Changing a minibinder against a Streptomyces STAS domain

The target is a STAS domain-containing protein from Streptomyces.

Target sequence: MEATHARTAQEAVVTLDPHRSTQNAPVWIAEAGGRHAVLAFSGTLDSDALQVLEELLMDPRLREPTDWTLEMSGLENIDLASAYALMRAVTRAPKPVSLTVRGARPAVHRVLRQAGLDTVVTYAE

Starting binder: MYSEETKKLVRVIYRYFYEYMGLDPELPEFLEKMVQGVYSDDEVKEIFRQFFISYIKYAQRKRREEARQ

Predicted structure:
Amino acid sequence: MEATHARTAQEAVVTLDPHRSTQNAPVWIAEAGGRHAVLAFSGTLDSDALQVLEELLMDPRLREPTDWTLEMSGLENIDLASAYALMRAVTRAPKPVSLTVRGARPAVHRVLRQAGLDTVVTYAE
Amino acid sequence: MYSEETKKLVRVIYRYFYEYMGLDPELPEFLEKMVQGVYSDDEVKEIFRQFFISYIKYAQRKRREEARQ
């Protein structure tokens, strides 16, 4: 059958670094075990990243944890659409979710408030 | 005329509307009023804010009730 895709995998593997891939993404699952999940954020979450965010929020590792932490100390900016994607993920979770936001800068706080997320989260440093 | 931020928000809500159909019977009417220019940019954002606050709180309550049964 088709074998051409196999011969190029070696070149891709040579440059791959899981930690480098995570550092280039604006959002990733930093931890998911037991009852706790951590989503880490960096840089800017804008419309170009929305699909990536929505796909991450469907990750099966987020189905069991009931305590989500949004680590936002590295997040410089987030648009309102992305904040609503977070709210949507919490409403669709199969179990009730306790949501904590850590390290949000003032600009990020303002967007989360505009989305209404501030009424259902605990903020932490 | 709506800002680009509000236009993006409407597009996101419309994409999610499929999931919210039947949860808020006023949402289609809201869209009609928005096209007619009834709401300001700030009013649109506040209406969406209140909708999502109500929905997320309701959904969380239902999940807690289901988990206790």

None of these binders has been made or assayed, and every structure and binding effect here is a prediction.

The first mutant combines F48M and F52M, and predicted affinity rises. Both sit in the binder's third helix. Met48 grazes target Tyr84 and Met52 rests against target Tyr84 and Met87, as the phenylalanines did. Binder Tyr16 and Phe17 gain contact with target Tyr84 and Arg88, respectively, while binder Val12, Arg49 and Tyr55 give up interactions. Flexible methionines may let the helices settle differently, though neither can be credited alone. This becomes the current lead.

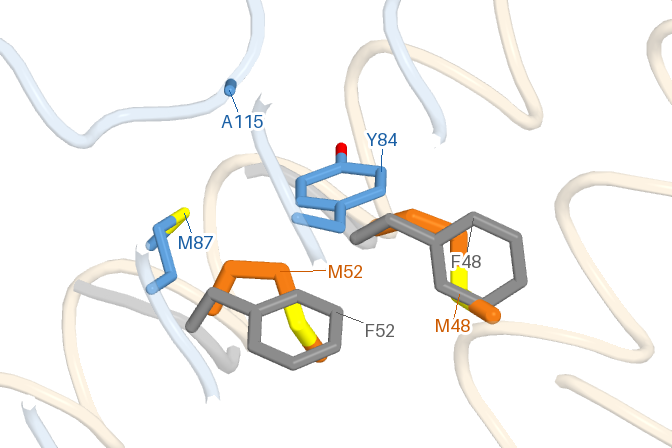
F48M and F52M near target Tyr84 and Met87, with old side chains gray, new ones orange and target residues blue. In every panel, a dashed line is a polar contact in that particular model; only those that persist from model to model count as bonds in the text.

Y16Q is expected to reduce affinity sharply. In the binder's first helix, Tyr16 hydrogen-bonds to target Glu54 and lies against Tyr84, Ala85 and Arg88. With glutamine, no reliable complex emerges. An amide can still form hydrogen bonds, but probably cannot replace the ring's broad surface.

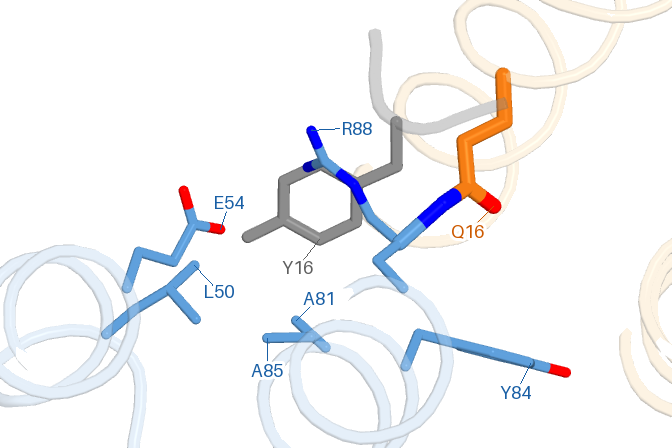
Y16Q among target Glu54, Tyr84, Ala85 and Arg88.

With E19N, Q60F and R64L together, predicted affinity falls steeply. In the current lead, binder Glu19 forms a salt bridge with target Arg92, Gln60 hydrogen-bonds to the backbone of target Val97, and Arg64 leans on target Pro96. Asparagine has no charge and phenylalanine no hydrogen-bonding group, so either loss could matter, but the mutant's placement is too uncertain to say.

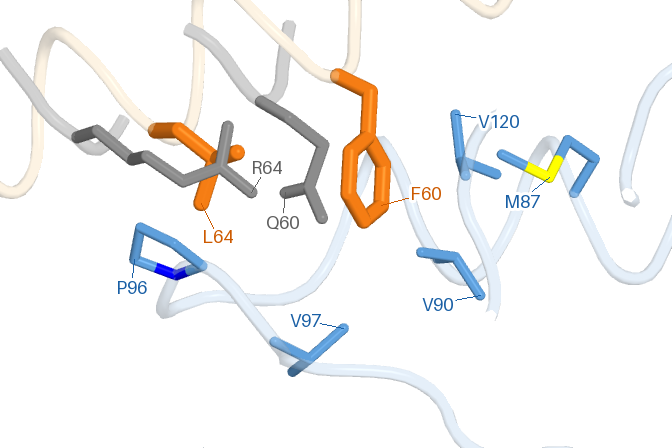
Q60F and R64L near target Val90, Pro96 and Val97.

The pairing of V12H and F17M is predicted to be very harmful. Binder Val12 just reaches target Leu50 and Ala81, while Phe17 sits against target Met87 and Arg88. The mutant has no dependable binding mode. A polar imidazole may suit the first, nonpolar spot poorly, and the second may miss its flat ring.

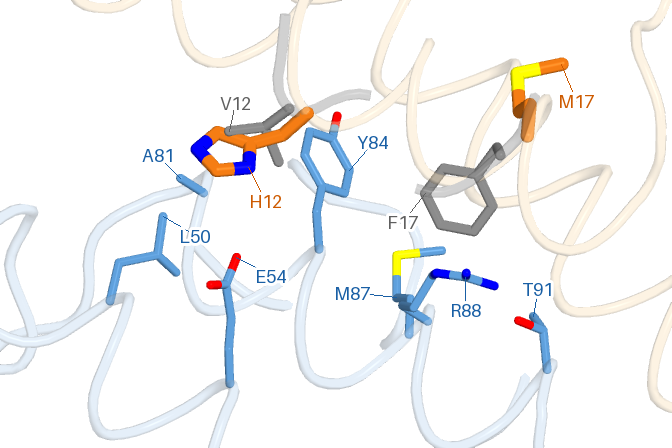
V12H and F17M overlaid on the current lead's pose, near target Leu50, Ala81, Met87 and Arg88.

L9Y lowers predicted affinity by a wide margin. Leu9, early in the binder's first helix, nestles against target Leu80, Ala81 and Tyr84, whereas the tyrosine mutant cannot be placed with any certainty. This hydrophobic patch seems to prefer a compact aliphatic side chain to a longer one with a polar tip.

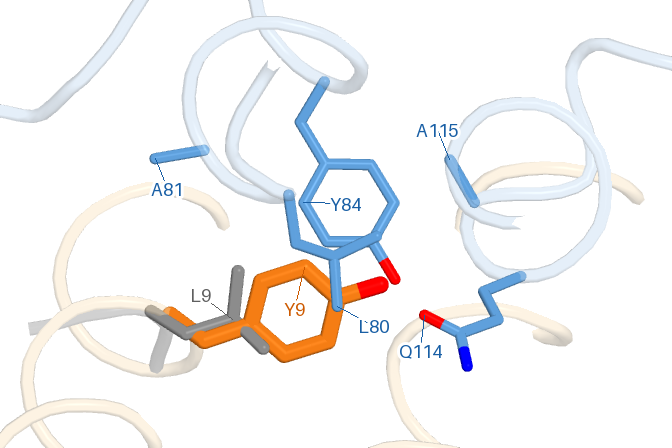
L9Y superimposed on the current lead's pose, beside target Leu80, Ala81 and Tyr84.

F17L is expected to reduce affinity greatly. It removes the binder ring that lies against target Met87 and Arg88, and the modelled complex becomes unreliable. Leucine is hydrophobic too, so the site probably needs the size or flatness of phenylalanine. That would also fit the earlier result with methionine, although there a second change was present.

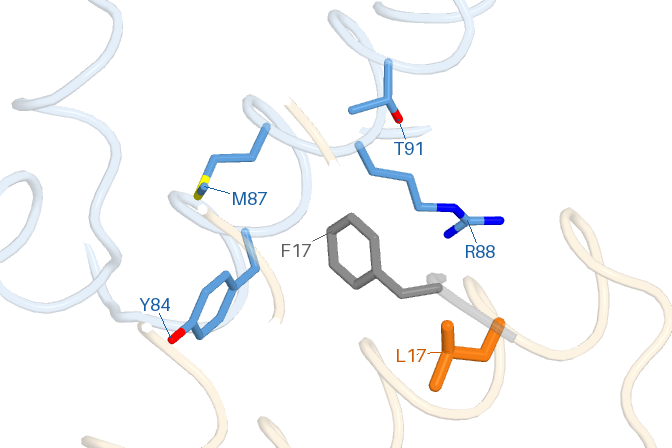
F17L beside target Met87, Arg88 and Thr91.

V12L is expected to enhance affinity. Where binder Val12 only brushed target Leu50 and Ala81, leucine makes firm contact with both, presumably because its extra carbon spans a gap while keeping the spot nonpolar. Binder Phe17 also reaches target Thr91, though the salt bridge from binder Glu19 to target Arg92 drops out. The mutant takes over as the current lead.

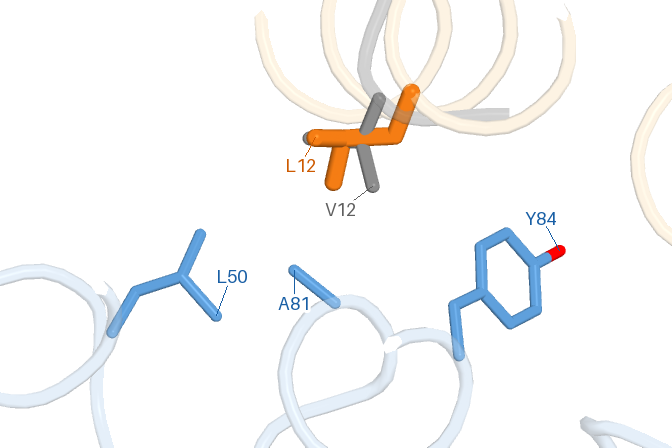
V12L facing target Leu50, Ala81 and Tyr84.

Combining I53Y, Q60H and R63S in the binder's third helix is predicted to be highly harmful. Ile53 covers target Gly116 and Thr119, and Gln60 bonds to the backbone of target Val97. Arg63 runs along the target loop from Pro94 to Pro96, hydrogen-bonding to the backbone at Thr91 and Ala93. Tyrosine may crowd its site and serine is probably too short, but without a credible complex the cause stays open.

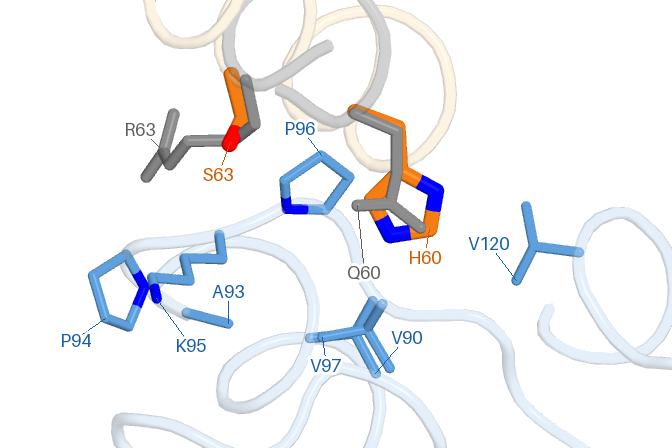
R63S and Q60H overlaid on the current lead's pose, near the target loop from Ala93 to Val97.

With G22D, predicted affinity rises. Neither glycine nor aspartate at this position in the binder's first helix touches the target consistently, and the only shift is that binder Ile56 loses target Thr91. The contacts do not explain the gain, which might come from a stiffer backbone or the added charge. Asp22 is carried forward in the current lead.

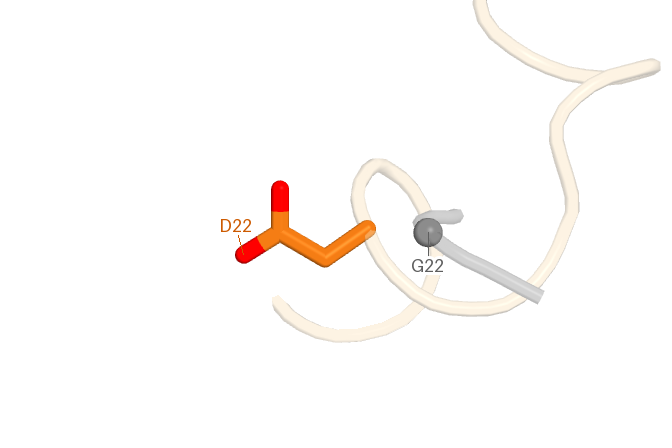
G22D, with no target residue close enough to draw.

A59S is predicted to be harmless, with no clear benefit. Binder Ser59 keeps alanine's contact with target Thr91 and adds a hydrogen bond to its backbone, while binder Tyr20 loses touch with that threonine. The new bond may only repay the cost of taking a hydroxyl out of water. The current lead keeps alanine.

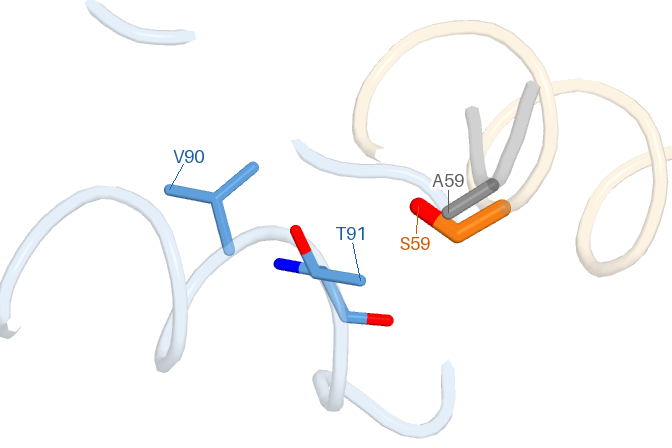
A59S next to target Val90 and Thr91.

I56T leaves predicted affinity about level. Binder Ile56 meets target Met87, Val90 and Val120, and the smaller threonine retains both valines but not the methionine. Binder Tyr20 and Lys57 also lose their contacts with target Thr91 and Val120. A branched side chain that reaches the valines may be enough here, but the change is not kept.

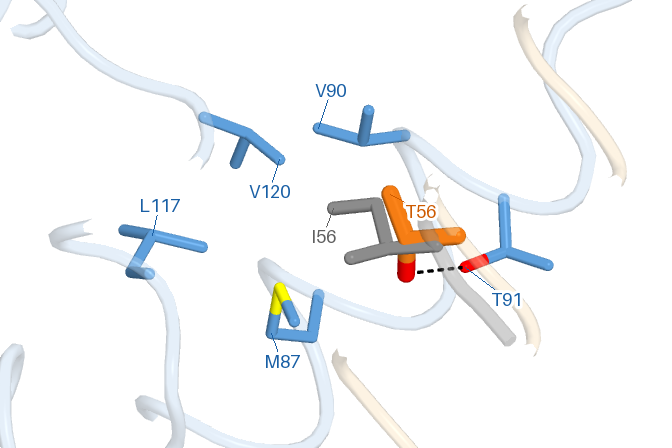
I56T among target Met87, Val90 and Val120.

Together, G37N and R63L are expected to reduce affinity. Position 37, in a binder loop, makes no lasting target contact with either residue. Binder Leu63 still lines target Pro94, Lys95 and Pro96, but cannot make arginine's hydrogen bonds to the Thr91 and Ala93 backbone. Their loss is a plausible cause, although replacing a loop glycine could also strain the binder.

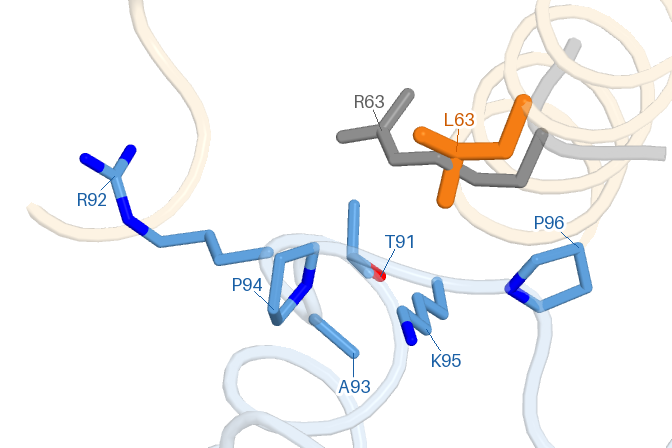
R63L along the target stretch from Thr91 to Pro96.

Predicted affinity falls with F30E. This position in the binder's second helix has no persistent target contact before or after, yet binder Phe17 and Tyr20 both let go of target Thr91 as Ile56 regains it. Trading a large hydrophobic group for a charge may disturb the binder's own packing and so shift its binding face.

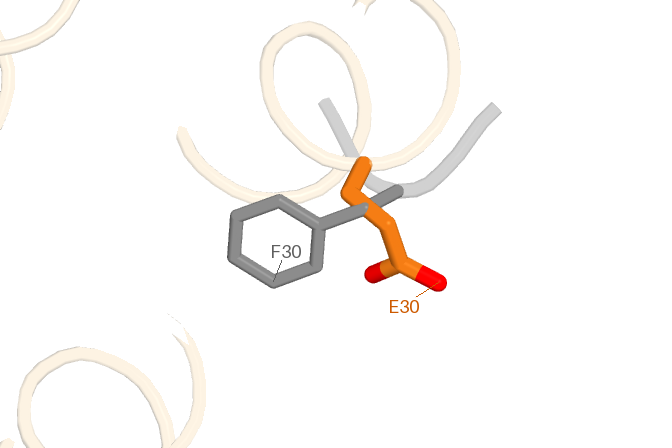
F30E, with no target residue near enough to show.

The mutant carrying L9R, Y16F and R49S is expected to reduce affinity severely. Binder Arg9 holds target Leu80 but loses Ala81 and Tyr84, consistent with that patch preferring leucine. Binder Phe16 keeps target Tyr84, Ala85 and Arg88 but, lacking a hydroxyl, gives up the hydrogen bond to Glu54. Binder Ser49 loses arginine's bond to the target Arg113 backbone and only skims Gln114. Each change costs something at the interface, and their shares cannot be separated.

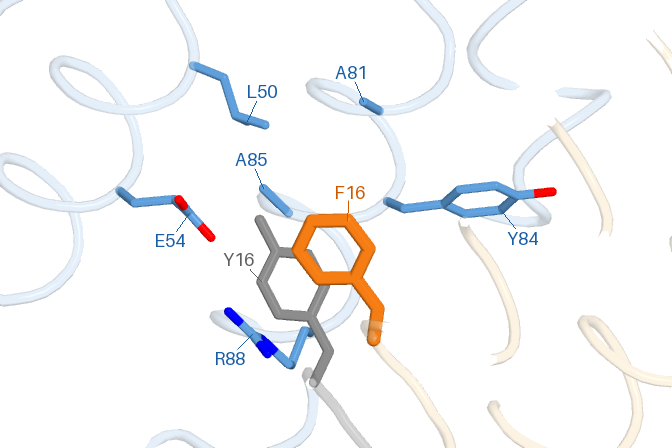
Y16F near target Glu54, Tyr84, Ala85 and Arg88.

Y20H is predicted to be harmful. Tyr20, in the binder's first helix, rests on target Thr91, while histidine finds no stable partner on the target. The smaller ring probably falls short. Since the same contact vanished at no evident cost with A59S and I56T, however, its loss may not be the whole explanation.

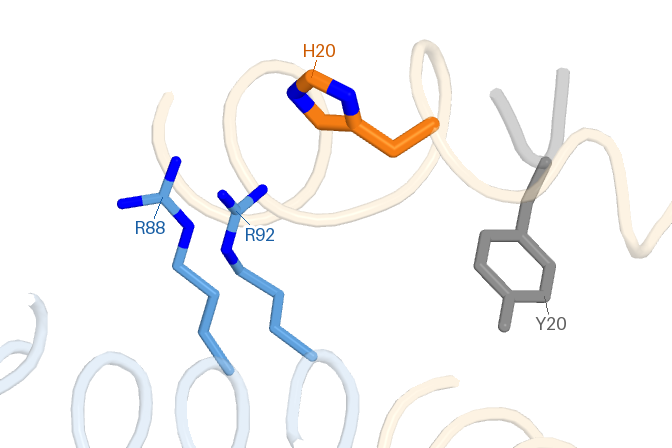
Y20H near target Arg88 and Arg92, with the current lead overlaid on the mutant's pose.

With I13V, E26K and I53V, predicted affinity rises. Binder Val13 sits more closely against target Tyr84 than isoleucine did, Val53 keeps target Gly116 and Thr119, and position 26 in the second helix still makes no regular target contact. Binder Phe17, Arg49 and Ile56 pick up target Met87, Ala115 and Thr91, respectively, while binder Lys57 loses target Val120. Smaller side chains may allow a snugger fit, though the charge reversal could contribute too. All three changes enter the current lead.

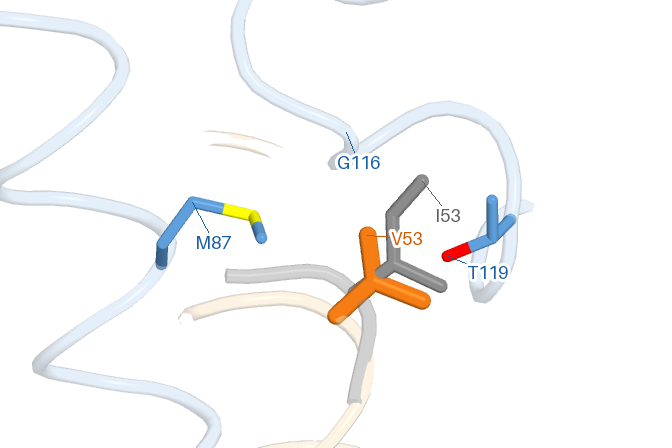
I53V near target Met87, Gly116 and Thr119.

That mutant is the best design overall. It carries V12L, I13V, G22D, E26K, F48M, F52M and I53V, its interface is modelled with confidence, and its predicted affinity is far above that of the starting binder.

Final binder: MYSEETKKLVRLVYRYFYEYMDLDPKLPEFLEKMVQGVYSDDEVKEIMRQFMVSYIKYAQRKRREEARQ

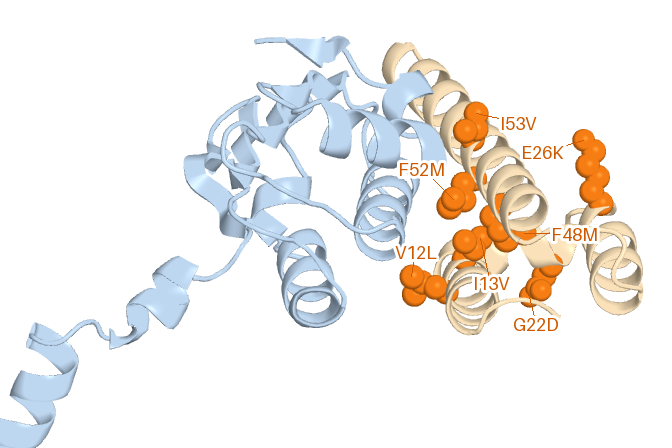
The whole final complex, with the target pale blue, the binder pale orange and side chains that differ from the start as orange spheres.

Against this target, the predictions favor two binder helices covering the largely nonpolar surface around target Ala81, Tyr84, Met87 and Thr91. On the binder's first helix, they favor leucine at 9 and 12 and aromatic residues further along: Tyr16 with its hydroxyl toward target Glu54, Phe17 against target Met87 and Arg88, and Tyr20 on target Thr91. The third helix does well with moderately sized hydrophobic residues such as Met52, Val53 and Ile56, and tolerates threonine at 56 and serine at 59.

Polar contacts border this patch in the final model. Binder Arg15 and Glu19 pair with target Glu54 and Arg92, binder Arg49 reaches target Asp118 and the Arg113 backbone, and binder Gln60 and Arg63 hydrogen-bond to the target backbone at Thr91, Ala93 and Val97. These look worth keeping, though none was changed alone. Away from the interface, the predictions prefer aspartate to glycine at binder position 22. They argue against a bulky or charged residue at 9, giving up the rings at 16 and 17, shrinking Tyr20, and putting an acid in place of Phe30.